# Designing a minibinder against a Bacteroidota lipocalin-like protein

The surface this binder covers is a stretch of β-strand and its neighbouring loops on a lipocalin-like domain-containing protein from Bacteroidota. It mixes aromatic rings with polar side chains and exposed backbone. The binder is a helical protein of 64 residues. All structures and binding outcomes here come from model predictions, and none has been measured experimentally.

Target sequence: MALLVLSLVACESDDPSENPVAIRDKYLGQWNVTENTGINHPQFYQVNIVAGDADDEIVIEGLYNEVNSKVVALVSGTQLSIPNQNSAGISYVGSGTANADYSQIALSFTANDGSGPDQIEAVLVP

Starting binder sequence: NDEEDDAEITEEDLAELRRKLPEAYAYFMEEYRKGGGKGLSPEIMKLLRRQIRILRQKRRQEQQ

Co-folded model of the target and the binder:
């Protein structure tokens, strides 16, 4: 159907008004983490979020209170995806959601340092 | 140095905790309130001491 094809083109979200670098950059800076679940909860620490290599990438430095961890997350608006990856001997996978003004992130991830998966629900605030 | 990191918690340590990690400070104040003025449980005190040790270490790194 021609209408279906036109809908698919319009819905591909190649919307030029969404500048991926500008959105990604809303996450950058220092964030205070509270881990509300997991083996070590409650755990409190700071992370630094820096730009990744791609326009839609951030790097979360210090996640899981591990000073050497550098965890890549993919940005799509207020949504974050943490692909399965390893950093500093810990595996990570998860997702997150920022609020509308990018002043809070709810992060849900699994970390495994070799002693088994640790499911973390965390909140980040600047 | 480890000896300074393990020293007794001071009012200055608590003020720095409140400033840098207000969520942690709020957690420990709520736990103190739950204790009805009898102080923090040994388990929660251990968490507080760990938190202060990390703050002291980071403060020294920032001053270098």
């Amino acid at each position: 159907m021609a209408l279906l094809v036109l809908s698919l083109v319009a819905c591909e979200s190649d919307d030029p008004s969404e500048n991926p670098v500008a959105i990604r950059d809303k996450y950058l800076g220092q964030w205070n983490v509270t881990e509300n679940t997991g083996i070590n909860h409650p755990q409190f620490y700071q992370v630094n979020i820096v730009a990744g290599d791609a326009d839609d990438e951030i790097v979360i430095e210090g996640l899981y209170n591990e000073v050497n961890s550098k965890v890549v997350a993919l940005v799509s608006g207020t949504q974050l995806s943490i692909p399965n990856q390893n950093s500093a001997g810990i595996s990570y996978v998860g997702s997150g959601t920022a609020n509308a003004d990018y002043s809070q992130i709810a992060l849900s991830f699994t970390a495994n340092d070799g002693s088994g998966p640790d499911q973390i629900e965390a909140v980040l605030v600047p | 140095n480890d000896e300074e990191d393990d020293a007794e918690i001071t009012e200055e340590d608590l003020a720095e905790l409140r400033r840098k990690l207000p969520e942690a400070y709020a957690y420990f104040m709520e736990e103190y309130r739950k204790g009805g003025g009898k102080g923090l449980s040994p388990e929660i005190m251990k968490l507080l001491r760990r938190q202060i040790r990390i703050l002291r270490q980071k403060r020294r790194q920032e001053q270098q």

At the start, the binder's Ala24 and Tyr27, in helix 3, rest on the target's Phe44, and Tyr27 and Leu47 lie against its Pro42. From helix 4, Arg50 hydrogen-bonds to the target's Gln43, and Gln51 to the backbone of Phe44. Each candidate carries one or two replacements in the binder, made on the best design so far and compared with it.

## The strand and the binder's helix 3 region

L21V+P22S makes predicted binding much weaker. The binder's Leu21, in the loop before helix 3, lies against the target's Asn32, Tyr45 and Gln46, while Pro22 only grazes Asn32. The model cannot place the variant reliably. A shorter side chain at 21 or a more flexible start to the helix could be responsible.

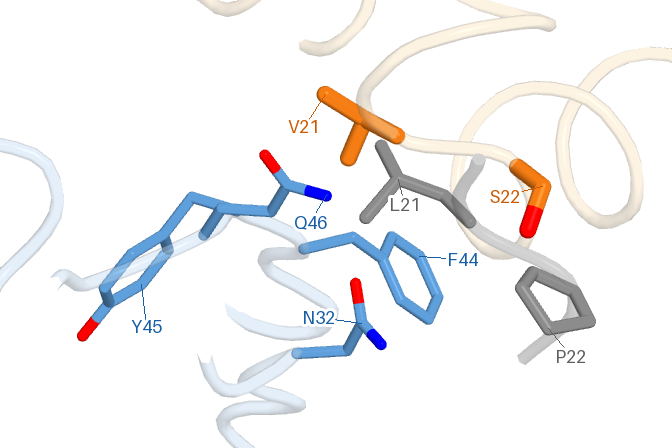
L21V+P22S near the target's Asn32, Phe44, Tyr45 and Gln46, with old side chains gray, new ones orange and target residues blue. Dashes in these pictures mark polar contacts in a single prediction; only those that persist from model to model count as bonds in the text.

With L21I alone, the binder is far less likely to bind, by the model. No dependable pose remains. Isoleucine is as hydrophobic as leucine but branches nearer the backbone, so its shape may suit the Asn32, Tyr45 and Gln46 patch poorly.

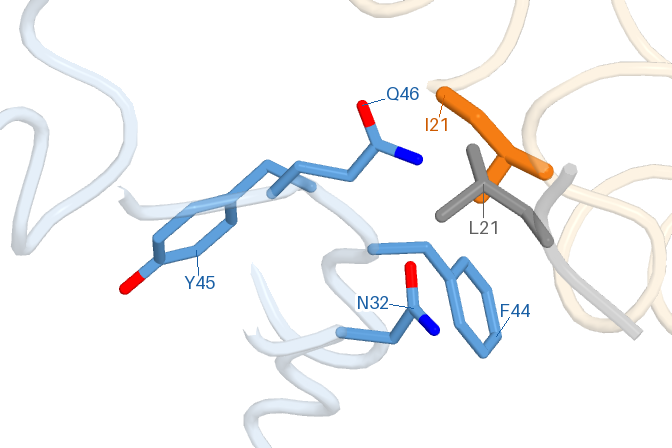
L21I beside the target's Asn32, Phe44, Tyr45 and Gln46.

Y27L+K58N is predicted to be strongly deleterious. The binder's Tyr27 spans the target's Pro42 and Phe44, whereas Lys58, in helix 4, only brushes Gln46. The variant's placement is uncertain. Losing an aromatic ring that lies against two other rings is a plausible cause, though neither replacement is tried alone.

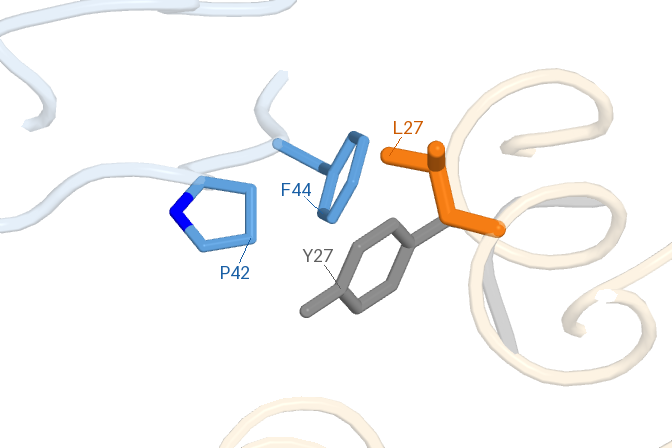
Y27L laid onto the earlier design's pose, with the target's Pro42 and Phe44.

P22H gives much weaker predicted binding. The model settles on no pose, which the proline's faint contact with the target's Asn32 does not explain. Proline may instead help shape the start of helix 3.

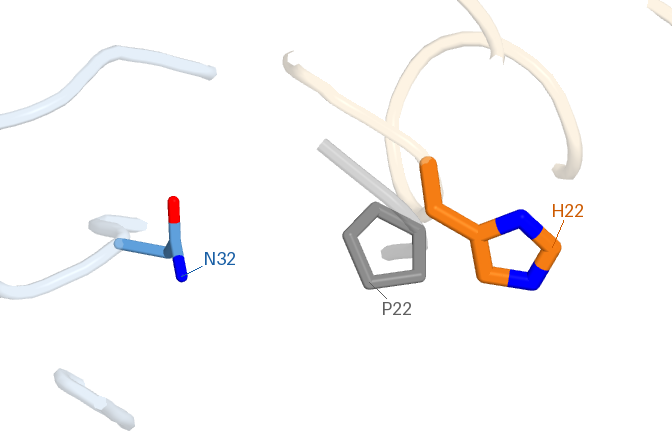
P22H next to the target's Asn32.

## The target's Asn40 to Phe44 stretch

For A24V+L47F, the predicted effect is severely deleterious. Both replacements add bulk at existing contacts, Ala24 on the target's Phe44 and Leu47 on its Pro42. No reliable complex emerges, perhaps because one or both sites lack room.

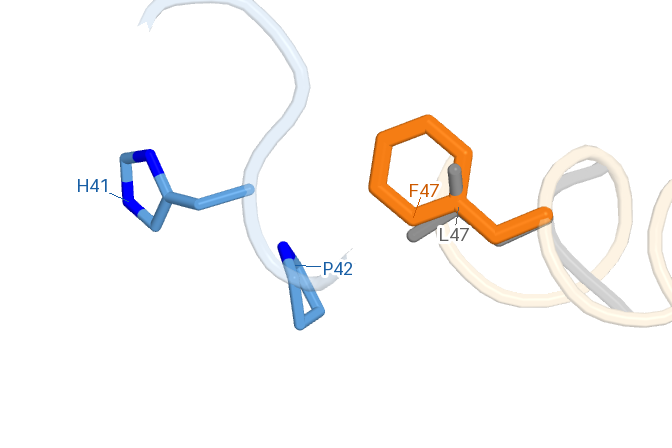
L47F laid onto the earlier design's pose, with the target's His41 and Pro42.

L21I+L47S makes predicted binding much stronger. The binder shifts on the target. Where Leu47 simply rested on Pro42, Ser47 hydrogen-bonds to the backbone of Asn40 and Pro42, and engages Gln43 through both its side chain and its own backbone. Ile21 moves onto the target's Phe44, joined by the binder's Glu23 and Phe28. Glu23 also bonds to the target's Thr34, while the binder's Lys20 gives up its backbone bonds to Asn32 and Gln46.

Since L21I alone fares badly, the serine makes the difference here, though whether it needs Ile21 is untested. Its small hydroxyl side chain probably lets helix 4 approach the loop and satisfy exposed backbone groups. This candidate becomes the best design so far.

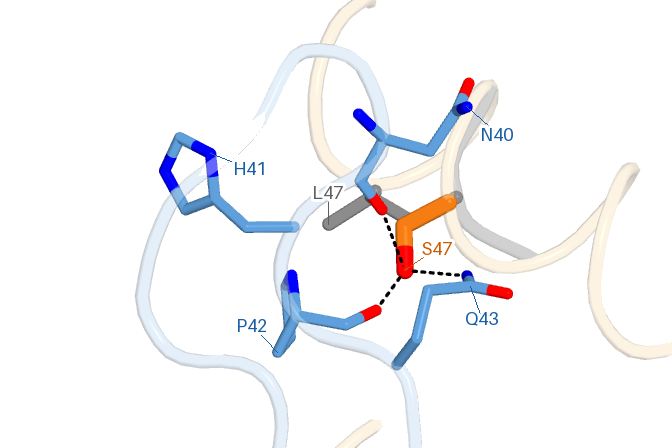
L47S with the old binder laid onto the new pose, beside the target's Asn40, His41, Pro42 and Gln43.

S47L+Q61H leaves the binder much less likely to bind, by the model. Leucine cannot make the side-chain hydrogen bonds of Ser47, and the pose becomes uncertain. The binder's Gln61 has only a glancing contact with the target's Val67, so position 47 is the likelier cause.

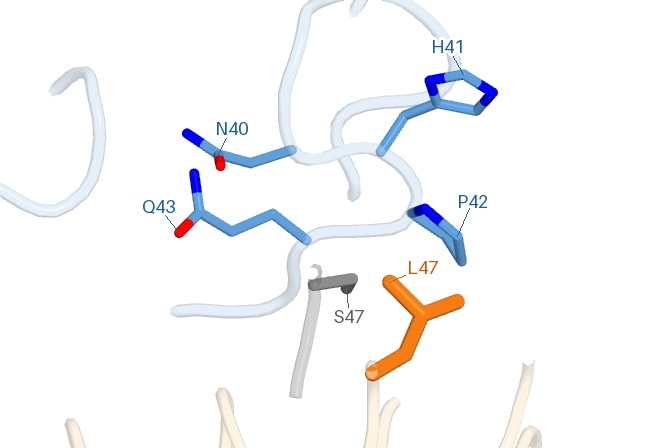
S47L beside the target's Asn40, His41, Pro42 and Gln43.

Predicted binding is far weaker with A24M+Q51S. The binder's Ala24 sits on the target's Phe44, and Gln51 lies along Gln43 and Phe44 while bonding to the Phe44 backbone. The variant has no trustworthy pose. Methionine may crowd the ring, serine may be too short to reach the strand, or both.

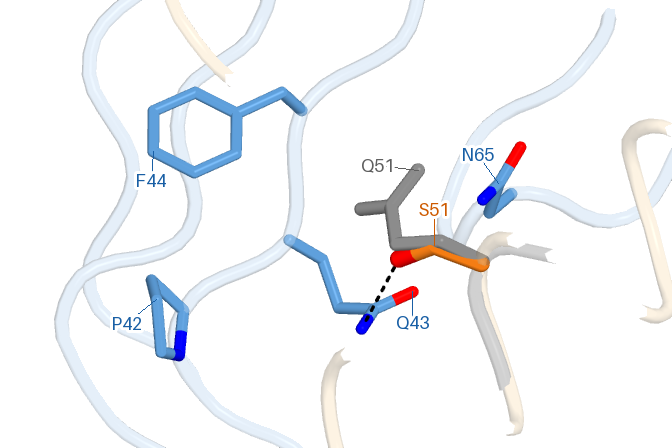
Q51S with the target's Pro42, Gln43, Phe44 and Asn65.

S47R+K58R is predicted to be highly deleterious. It removes Ser47 from the target's loop and alters Lys58, which bonds to the target's Asn65 and leans on Val67. The model finds no convincing placement. Arginine keeps the charge at 58 but is far larger than serine at 47, suggesting that polarity alone is not enough there.

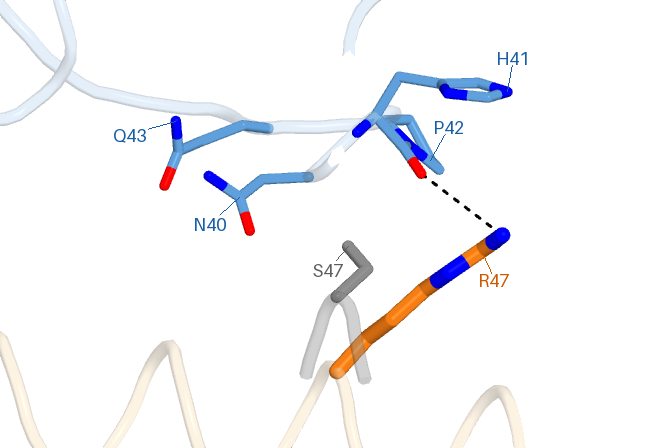
S47R beside the target's Asn40, His41, Pro42 and Gln43.

By the model, A24V+E43L is far less likely to bind. The binder's Glu43, in helix 4, hardly meets the target's His41, while Ala24 is directly on Phe44. The pose is again unresolved. Every candidate that enlarges Ala24 fares badly, which suggests a tight space, although each carries a second replacement.

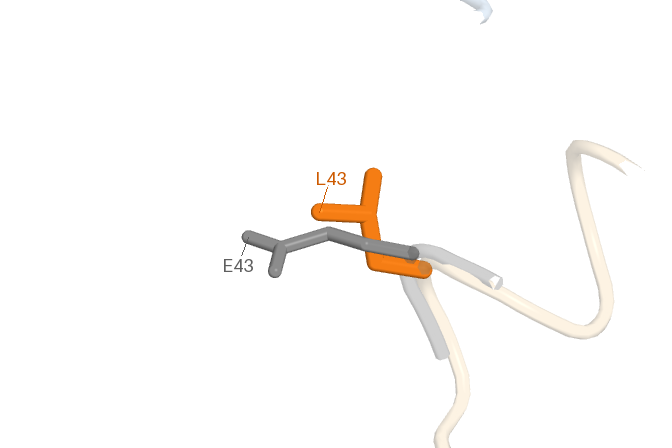
E43L laid onto the earlier design's pose, with no target residue close enough to be drawn.

## The target's loops at Ile39 and Asn65

K46R+I54L yields much weaker predicted binding. In helix 4, Arg46 skims the target's Ile39 and Asn40 just as lysine does, and Leu54 rests on Asn65 like the isoleucine it replaces. The binder's Glu23 loses its bond to Thr34, but the contacts otherwise say little about so large a drop.

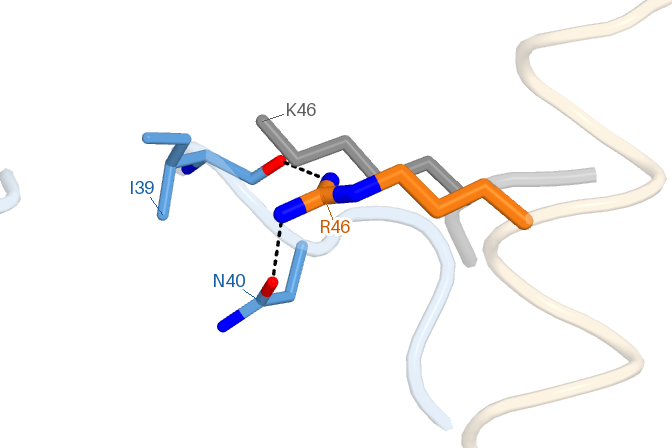
K46R, from K46R+I54L, near the target's Ile39 and Asn40.

K46R alone is predicted to be beneficial. Arg46 now hydrogen-bonds to the backbone of the target's Ile39, plausibly because its guanidinium group offers more reach and more donors than lysine's amine. The binder's Phe28 leaves Phe44. The comparison points to I54L as the liability in the previous pair. K46R is carried into the best design so far.

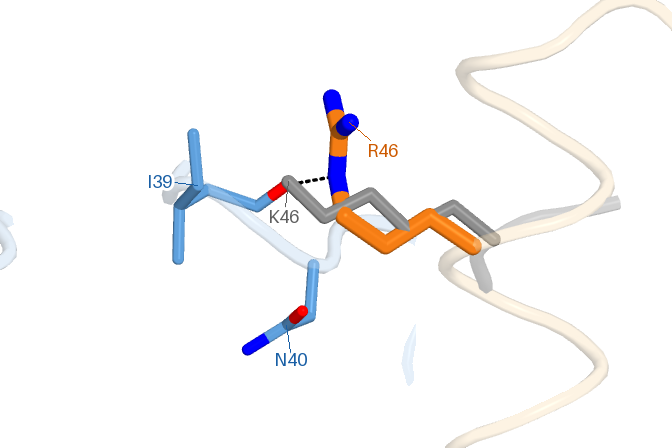
K46R on its own, near the target's Ile39 and Asn40.

With I54Q+Q57R, predicted binding is stronger. The binder's Gln57 has no lasting target contact, but Arg57 forms a salt bridge with the target's Glu66. Gln54 keeps the contact with Asn65, placing an amide beside an amide. The binder's Gln61 gains a hydrogen bond to Asn68, while Arg50 loses its bond to Gln43. The charge pair is an appealing explanation, but neither replacement is isolated. Both join the best design so far.

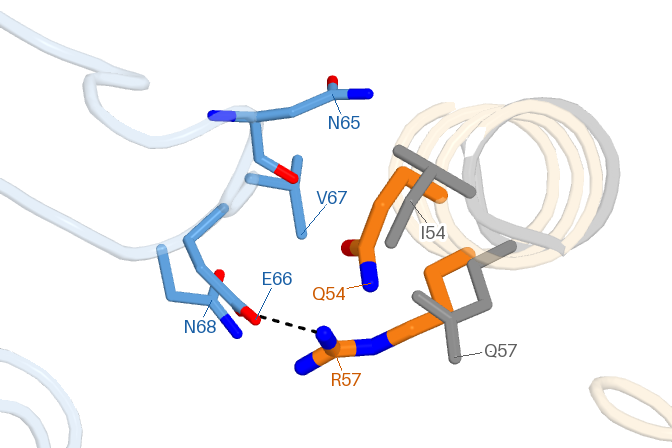
I54Q+Q57R against the target's Asn65, Glu66, Val67 and Asn68.

I21L+R57K is much less likely to bind, by the model. Lys57 keeps the salt bridge to the target's Glu66 and adds contact with Val67, and the binder's Gln54 gains a bond to the Val67 backbone. Leu21, however, lies on Tyr45 instead of Phe44. Leaving Phe44 may be the costly change, though the lysine cannot be ruled out.

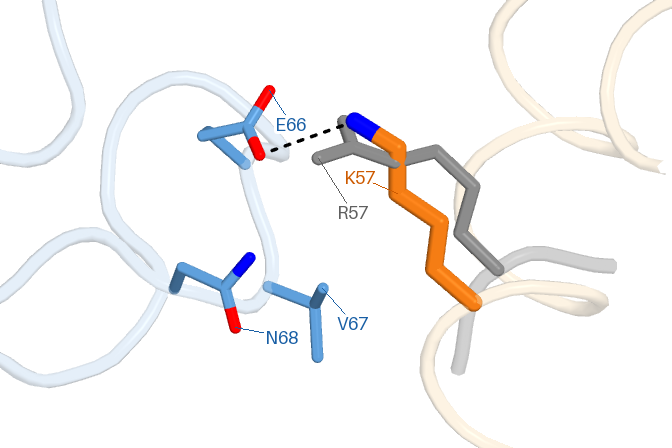
R57K with the target's Glu66, Val67 and Asn68.

R50N+Q54G is predicted to be neutral. The binder's Arg50 lies on the target's Asn40 and Gln43, bonds to the Tyr64 backbone and pairs with Glu66. Asn50 keeps the first two contacts, trades the others for a hydrogen bond to Gln43, and Gly54 scarcely reaches Asn65. New contacts may compensate: the binder's Arg53 pairs with Glu66, and Arg46 bonds to Asn40. The best design so far is unchanged.

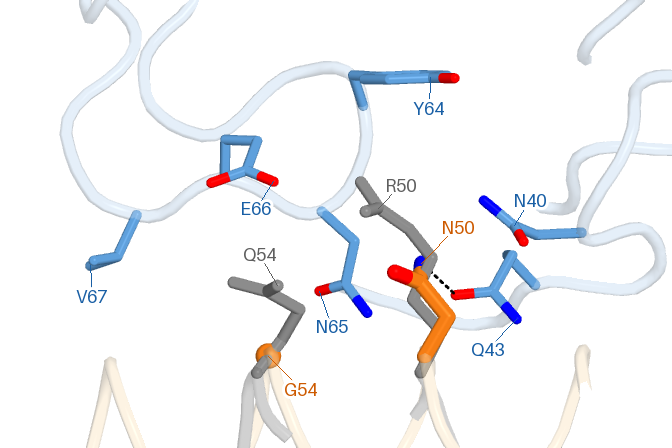
R50N+Q54G among the target's Asn40, Gln43, Tyr64, Asn65, Glu66 and Val67.

## The strand edge at Gln43 and Phe44

Q51H leaves predicted binding about the same. Like glutamine, His51 lies on the target's Phe44 and bonds to its backbone, and it adds packing and a hydrogen bond with Gln43. The binder's Arg50 and Gln54 gain bonds to the backbone of Asn65 and Val67 respectively, but Arg50 loses its salt bridge to Glu66. These changes may cancel out, and Gln51 stays.

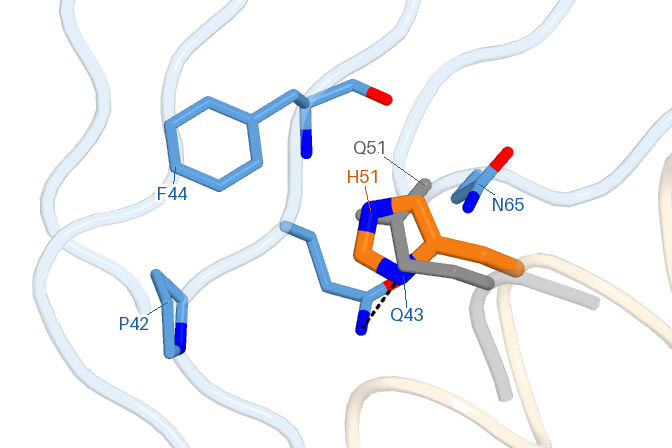
Q51H with the target's Pro42, Gln43, Phe44 and Asn65.

## What this target wants from a binder

The best design overall carries L21I+K46R+L47S+I54Q+Q57R. Its interface is modelled with confidence, and its predicted binding is much stronger than that of the starting binder.

Final binder sequence: NDEEDDAEITEEDLAELRRKIPEAYAYFMEEYRKGGGKGLSPEIMRSLRRQIRQLRRKRRQEQQ

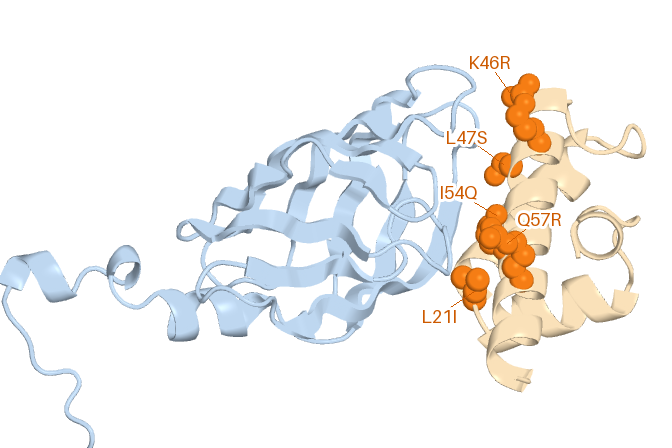
The whole final complex, with the target pale blue, the binder pale orange and side chains that differ from the start as orange spheres.

The predictions favor close cover of the target's Phe44 by the binder's Ile21, Glu23, Ala24 and Tyr27, with the tyrosine also on Pro42. Against the target's Asn40 to Gln43 stretch, they favor a small hydrogen-bonding serine at binder position 47. Position 46 prefers arginine to lysine beside Ile39, and position 51 accepts glutamine or histidine, both able to bond to the Phe44 backbone.

Along the target's Tyr64 to Asn68 loop, the favored side chains are polar or basic: Arg50 and Arg57 pair with Glu66, Gln54 meets Asn65, Lys58 rests on Val67 and Gln61 bonds to Asn68. Positions 50 and 54 have some latitude, as asparagine and glycine are tolerated together.

The predictions argue against histidine for Pro22 in the starting pose and against leucine at 54. On the less certain evidence of paired replacements, they also disfavor bulk at 24 or 47, loss of the ring at 27, a short side chain at 51 and a return to leucine at 21 once Ser47 is present.